The binder covers a patch on a C-type lysozyme inhibitor domain-containing protein from Pseudoalteromonas phenolica, where the exposed edge of a strand lies beside a helix bearing aromatic, aliphatic and charged side chains. The binder is a 64-residue minibinder with three helices and a short strand. All structures here are computed, and so is every verdict on whether an edit strengthens, weakens or preserves binding.

Target sequence: MKKLALTLALCLVSITSVQAKVVTCEDKIDSITVQPNNDVWIWFEYEDTAKLKANHSRRYELLGRAYIAMANKETVRFKIDNGELRSTKCHDLDTGFSTLIDIVN

Starting binder: LSAEDRKIRKEFFDEAPKGGGITARLADVDSPDPNTPYAILKARMMADPKLRAVMKKLEAEMNQ

Computed backbone of the complex, before any changes:
Amino acid sequence: MKKLALTLALCLVSITSVQAKVVTCEDKIDSITVQPNNDVWIWFEYEDTAKLKANHSRRYELLGRAYIAMANKETVRFKIDNGELRSTKCHDLDTGFSTLIDIVN
Amino acid sequence: LSAEDRKIRKEFFDEAPKGGGITARLADVDSPDPNTPYAILKARMMADPKLRAVMKKLEAEMNQ
Repeated sequence: MKKLALTLALCLVSITSVQAKVVTCEDKIDSITVQPNNDVWIWFEYEDTAKLKANHSRRYELLGRAYIAMANKETVRFKIDNGELRSTKCHDLDTGFSTLIDIVN
Repeated sequence: LSAEDRKIRKEFFDEAPKGGGITARLADVDSPDPNTPYAILKARMMADPKLRAVMKKLEAEMNQ
């Protein structure tokens, strides 16, 4: 009974944790590619590539921030969703398909 | 990396230039050449009224 009670409590807590995995990273931008369909691929110096989707509600702001930060050679703090099957962290340079959520500076 | 991950990554990196995209590179930021993809992308962004308005606001905020 004690182990079952603890298990049920842990399950209840975890019900609220079904969310996309969002990671905050820091890097400089090495290049920015704008595709004809308006997807934007941002290549970082040390991290993998992040994709700003054309349907992002803040696409103009985020493209502008990325462009100016690259032009100013500034380190950006950014949030990505690494929705791949593998563990996704900033230091995981094997992920090339992170989705850009936000640029926070 | 899984085989699927390698295929998807290859498609993105190999197809960016083929897809007619424009790539602004850090190496071109200080170049005076108006024909670099960096300069062309800036001109394209400033030609779009919505993006031009955003760019002007961000330049004032970020270049302080």

At the start, the binder's strand pairs with the target's around I32 and V34. Helix 1 rests on target W41, W43 and F97, while helices 2 and 3 cover the target helix from Y60 to N72. Each design is made from the best design so far and compared with it, and all edits are in the binder.

Problem: Characterise the binding outcome of A to S at position 27 together with E to K at position 59.

Solution: Greatly impaired binding is predicted. Loop position 27 has no steady target contact with either side chain. In helix 3, E59 packs against target I68, which K59 only grazes, and binder M62 loses target R65. A new positive charge may unsettle this helix, but the two edits cannot be separated here. Both are dropped.

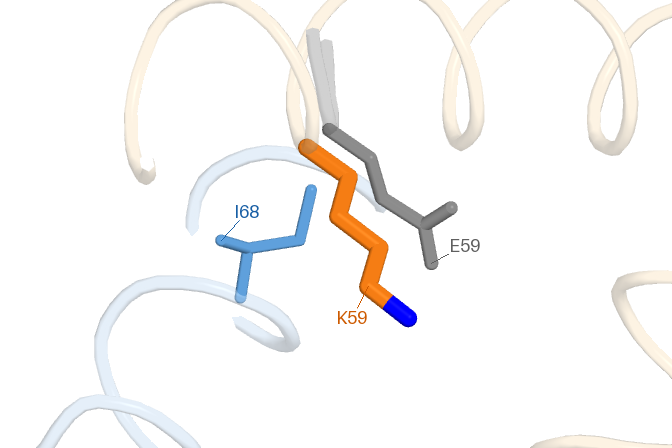
E to K at position 59 beside target I68, with the old side chain gray, the new one orange and target residues blue, as in all the close-ups. The close-ups each come from a single predicted structure, whose polar contacts are dashed; some don't hold up in repeat predictions, and the text doesn't count them.

Problem: G to N at position 19: keep or toss, binding-wise?

Solution: Either, as predicted binding is about the same. This loop glycine grazes target P36, and asparagine merely brushes Q35 as well, so its amide seems to find no useful partner. Elsewhere, binder R9 loses its salt bridge to target D48 and gains contact with W43. G19 stays.

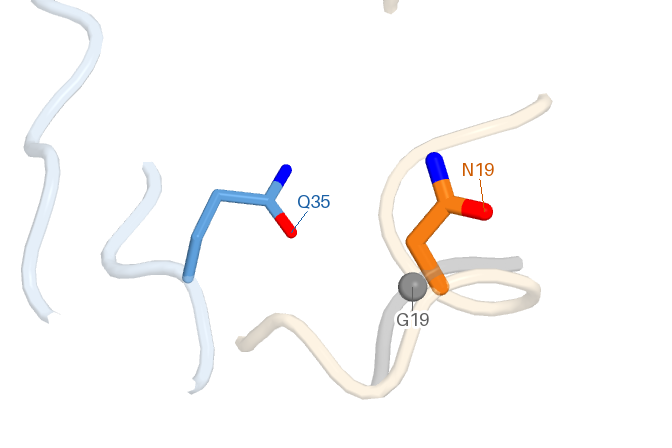
G to N at position 19, with target Q35.

Problem: Describe the binding consequence of R to M at position 25 with L to F at position 41.

Solution: Decline, and a steep one in the prediction. Beforehand, strand residue R25 only skims target D30, S31 and M70, while L41 in helix 2 sits against target V34 and Y67. The variant cannot be placed reliably on the target. A phenyl ring may crowd the space that leucine fills, though the methionine could also contribute. Neither edit is kept.

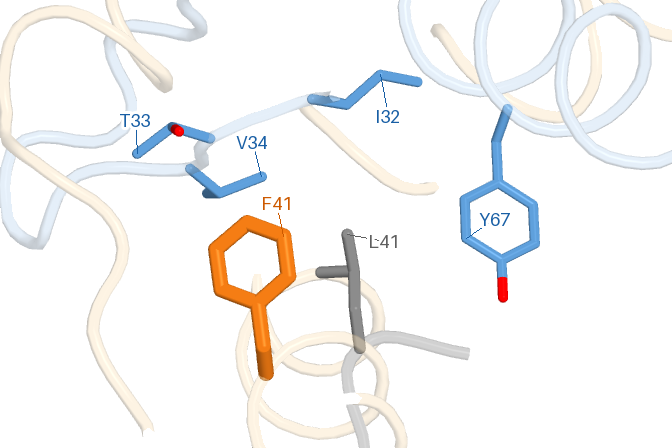
L to F at position 41, laid onto the earlier pose, with target I32, T33, V34 and Y67.

Problem: Characterise the binding outcome of F to Y at position 13 together with K to Q at position 42.

Solution: Modelled binding is greatly impaired. In helix 1, F13 lies against target W43 and T49, and tyrosine retains only W43. In helix 2, Q42 keeps lysine's contact with target Y67 and adds a backbone hydrogen bond to it. Burying tyrosine's hydroxyl could be costly, but these modest contact changes do not explain so large a fall. Both edits are dropped.

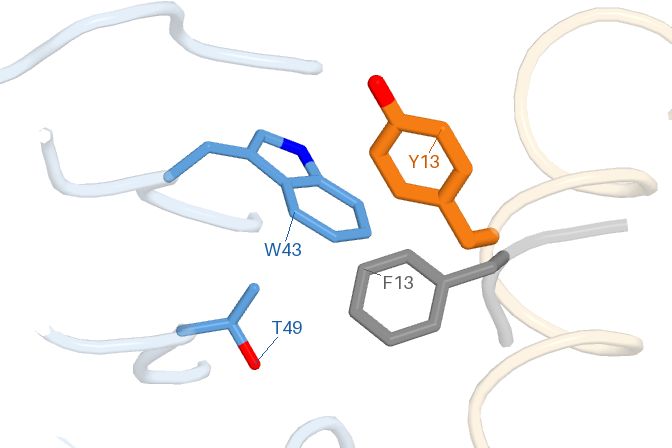
F to Y at position 13, with target W43 and T49.

Problem: L to A at position 26: keep or toss, binding-wise?

Solution: Either; binding is expected to be essentially unaffected. In the loop after the strand, L26 makes a backbone hydrogen bond to target D30 and touches D30, M70 and K73. Alanine gives up K73 but keeps the rest, which suggests that the backbone matters more here than the side chain's length. L26 stays.

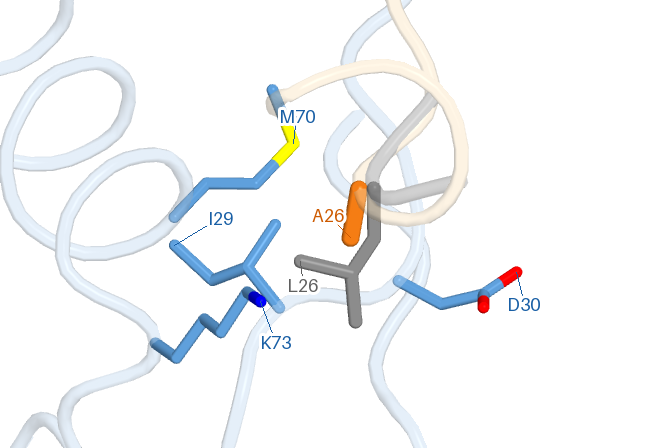
L to A at position 26, with target I29, D30, M70 and K73.

Problem: Describe the binding consequence of K to P at position 42.

Solution: Decline, predicted to be severe. K42 lies against target Y67, and with proline no dependable pose emerges. Proline lacks the amide hydrogen that a helix needs and restricts the backbone, so it probably distorts helix 2. The edit is discarded.

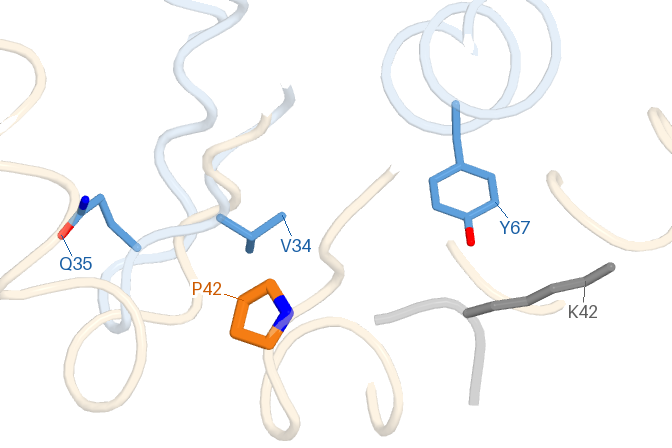
K to P at position 42, laid onto the earlier pose, with target V34, Q35 and Y67.

Problem: Characterise the binding outcome of L to I at position 41.

Solution: Impaired binding is predicted. Isoleucine touches the same target residues as leucine, V34 and Y67, but binder F13 loses target T49 and binder V54 loses target Y60. Isoleucine branches close to the backbone and suits helices less well, so it may nudge the binder's packing. Together with the earlier phenylalanine variant, this suggests a position sensitive to shape. L41 stays.

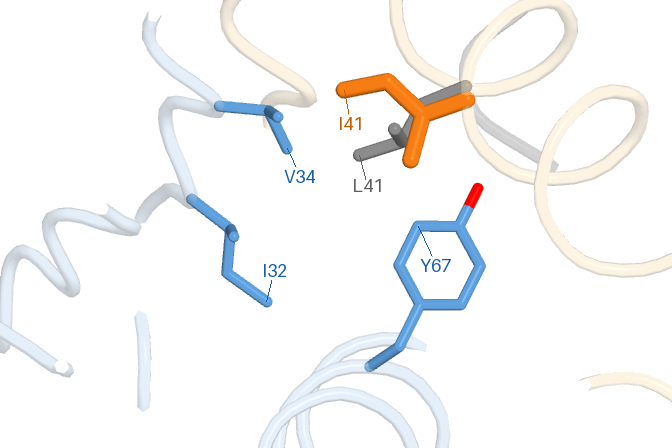
L to I at position 41, with target I32, V34 and Y67.

Problem: D to Y at position 30: keep or toss, binding-wise?

Solution: Toss; computed binding worsens sharply. The binder's loop residue D30 forms a salt bridge with target K73, while the tyrosine variant has no trustworthy pose. The lost charge need not be the cause, since a bulky ring may simply fit this loop poorly.

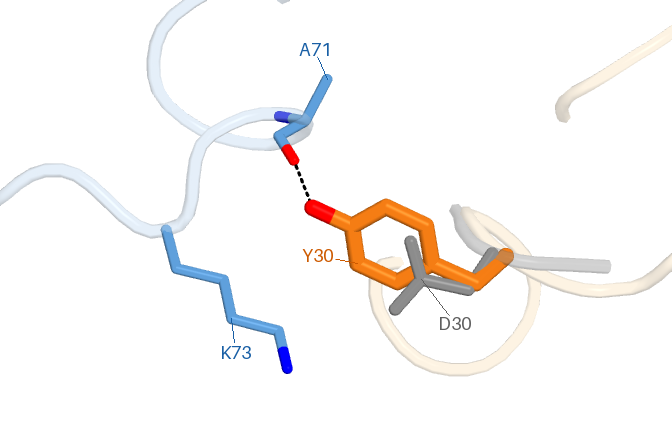
D to Y at position 30, with target A71 and K73.

Problem: Describe the binding consequence of D to W at position 5.

Solution: None, to judge by the prediction. Early in helix 1, D5 barely reaches target R86, and tryptophan only brushes L93 and T95. A large hydrophobic ring presumably gains little without a surface to settle against. D5 stays.

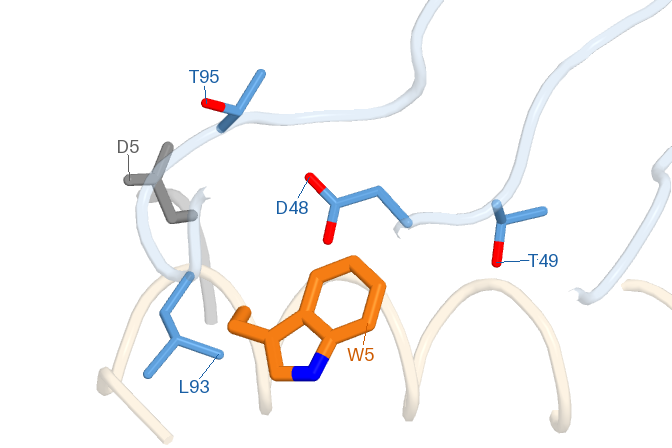
D to W at position 5, with the old binder laid onto the new pose, near target D48, T49, L93 and T95.

Problem: Characterise the binding outcome of P to L at position 17 together with A to K at position 53.

Solution: Improved binding is predicted. P17, at the end of helix 1, has no steady target contact, whereas leucine packs against target V34 and L63. Position 53 in helix 3 stays clear of the target throughout.

The pose also shifts. Helix 1 gives up contacts with target W41, W43 and D48, and binder R9, K10 and F13 now meet target Y60. Replacing proline plausibly frees the backbone while supplying a nonpolar side chain for a nonpolar patch, although neither edit is tested alone. This becomes the best design so far, and both edits carry forward.

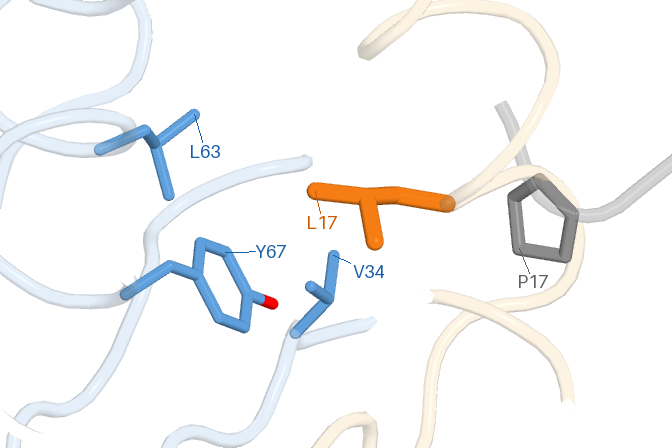
P to L at position 17, with the old binder laid onto the new pose, near target V34, L63 and Y67.

Problem: K to H at position 10, F to Y at position 13 and R to F at position 25: keep or toss, binding-wise?

Solution: Toss; modelled binding is far worse. Before the edits, K10 rests on target Y60, F13 spans target Y60, L63, G64 and Y67, and R25 hardly touches the target. Afterwards, the binder has no reliable placement. A hydroxyl may be unwelcome in F13's largely nonpolar site, but any of the three edits could be responsible.

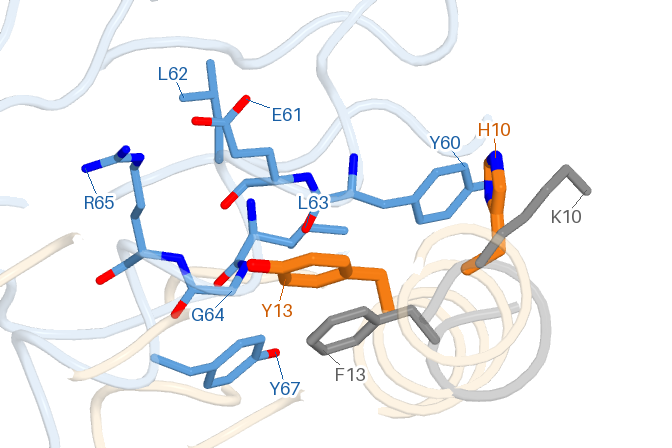
F to Y at position 13 and K to H at position 10, laid onto the earlier pose, with the target helix including Y60, L63, G64 and Y67.

Problem: Describe the binding consequence of R to L at position 9.

Solution: Improvement, according to the prediction. In the shifted pose, R9 of helix 1 touches target Y60 and E61 without forming a salt bridge. Leucine keeps Y60, while binder L1 and L58 pick up target E61 and binder T23 reaches target Y67. A compact nonpolar side chain probably suits the tyrosine ring and lets its neighbours settle closer. The edit joins the best design so far.

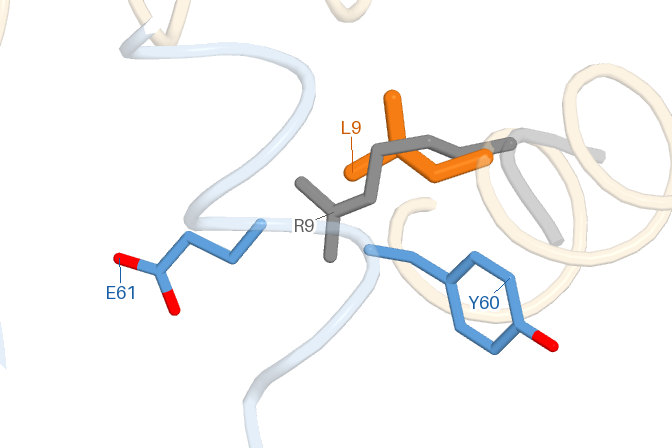
R to L at position 9, with target Y60 and E61.

Problem: Characterise the binding outcome of L to M at position 1, A to L at position 24 and A to S at position 27.

Solution: Computed binding improves. M1 touches target E61 as leucine does, and position 27 still has no steady contact. In the strand, L24 retains the backbone hydrogen bond to target I32 but loses alanine's packing against Y67 and M70. Nearby, binder I22 gains a backbone hydrogen bond with target V34, and binder T23 a hydrogen bond to target T33, while binder F13 and L17 each give up some packing.

Better strand pairing may explain the gain, though no single edit can be credited. All three carry forward, showing that S27, part of an earlier losing pair, can be tolerated.

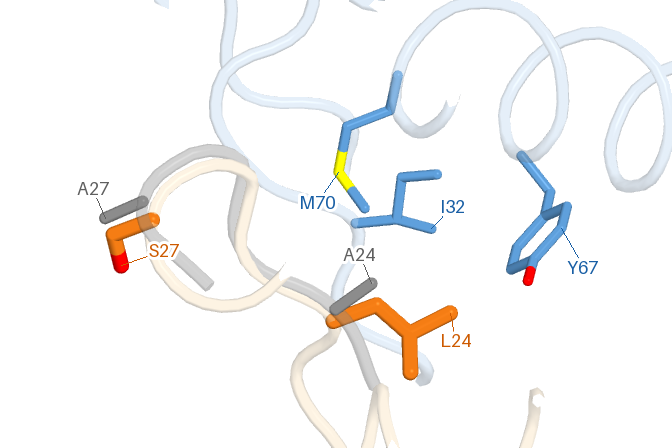
A to L at position 24 and A to S at position 27, with target I32, Y67 and M70.

Problem: F to T at position 13 with D to M at position 30: keep or toss, binding-wise?

Solution: Either; predicted binding hardly moves. T13 keeps target Y60 but loses phenylalanine's reach to L63 and G64. M30 only grazes target K73, so the salt bridge disappears, while binder L26 gains contact with that lysine. Neither the ring nor the charge seems essential in this design, and the earlier tyrosine at position 30 looks more like a problem of shape. The best design so far is unchanged.

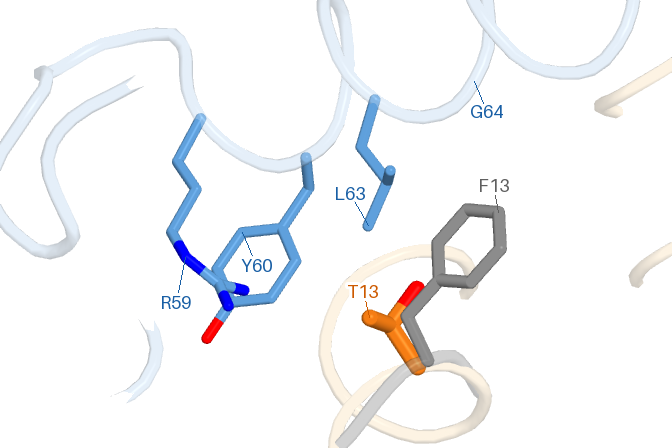
F to T at position 13, with target R59, Y60, L63 and G64.

Problem: Describe the binding consequence of K to F at position 10.

Solution: None is predicted. Both side chains lie against target Y60, and binder L9 and L26 add contacts with target E61 and K73, respectively. Lysine's hydrocarbon stem may already provide what a ring can offer here. K10 stays.

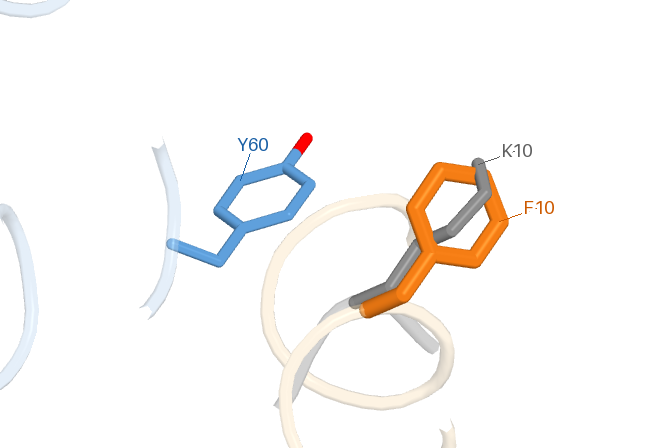
K to F at position 10, with target Y60.

Problem: Characterise the binding outcome of R to L at position 6, K to A at position 53 and E to Q at position 59.

Solution: Modelled binding is about unchanged. Position 6 in helix 1 goes from no steady contact to grazing target E61, and position 53 remains out of contact. Q59 preserves the packing against target I68 but loses glutamate's hydrogen bond to N72, which therefore seems dispensable. Restoring A53 without apparent cost also hints that L17 drove the earlier gain. None of these edits is kept.

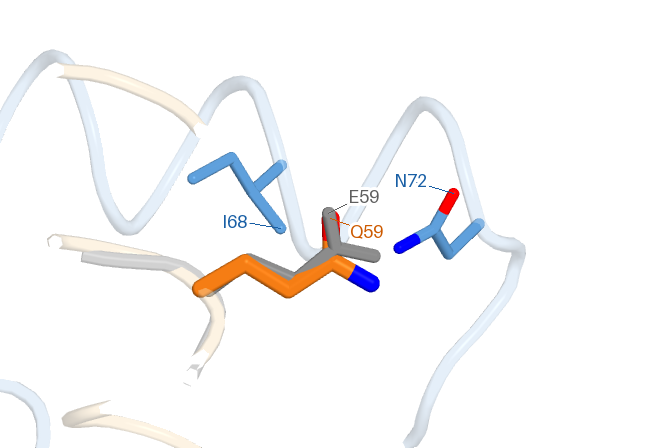
E to Q at position 59, with target I68 and N72.

Problem: D to S at position 14, D to N at position 30 and M to Q at position 62: keep or toss, binding-wise?

Solution: Either; binding is expected to stay much the same. In helix 1, S14 still touches target Y60 but lacks aspartate's hydrogen bond to it. N30 loses the salt bridge to target K73. In helix 3, Q62 keeps target R65 and I68 but not A69. Binder E61 also no longer sits close to the like-charged target E61, which may offset these losses. The edits are not carried forward.

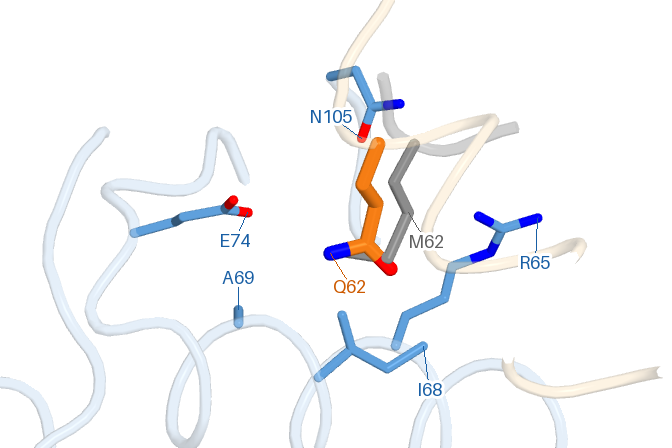
M to Q at position 62, with target R65, I68, A69, E74 and N105.

Problem: Describe the binding consequence of K to L at position 10, V to A at position 29 and E to A at position 59.

Solution: Decline, and the predicted drop is large. L10 still rests on target Y60, though binder D14 stops packing there. A59 keeps target I68 but loses the hydrogen bond to N72. Shortening loop residue V29 removes its contact with target A71, and binder Y38 loses A71 too. Since other variants tolerate a nonpolar residue at position 10 and the loss of the N72 bond, uncovering A71 is a plausible cause, though not an isolated one. All three edits are dropped.

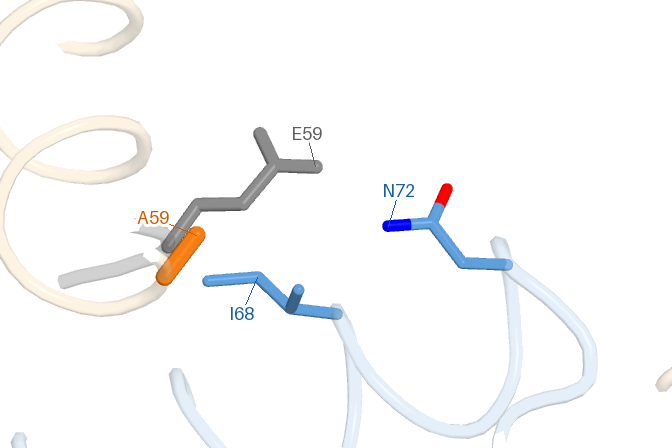
E to A at position 59, with target I68 and N72.

The best design overall is the thirteenth, which is predicted to bind far better than the start. It carries L to M at position 1, R to L at position 9, P to L at position 17, A to L at position 24, A to S at position 27 and A to K at position 53.

Final binder: MSAEDRKILKEFFDEALKGGGITLRLSDVDSPDPNTPYAILKARMMADPKLRKVMKKLEAEMNQ

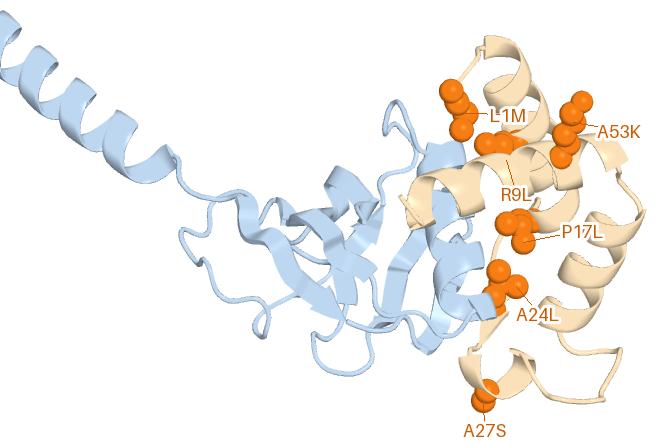
The final complex, with the target pale blue, the binder pale orange and the side chains that differ from the start as orange spheres.

The predictions favor a binder that pairs with the target's strand edge and covers the adjacent helix with well-fitted nonpolar side chains. Binder positions 21 to 26 supply backbone hydrogen bonds to target V34, I32 and D30, supported by the hydrogen bond from binder T23 to target T33. Helix 1 does best turned toward target Y60, with leucine at position 9 against that ring and leucine at position 17 against target V34. Binder Y38, L41 and M45 cover target Y67, binder M55, L58 and M62 cover target I68, and binder V29 and Y38 cover target A71.

The polar contacts of binder positions 14, 30 and 59 appear more negotiable, and positions 10 and 26 accept some variety. The predictions argue against proline at position 42, isoleucine at position 41 and tyrosine at position 30. With less certainty, because these edits come only in combination, they also disfavor phenylalanine at position 41, tyrosine at position 13, replacing R25, shortening V29, and lysine or alanine at position 59.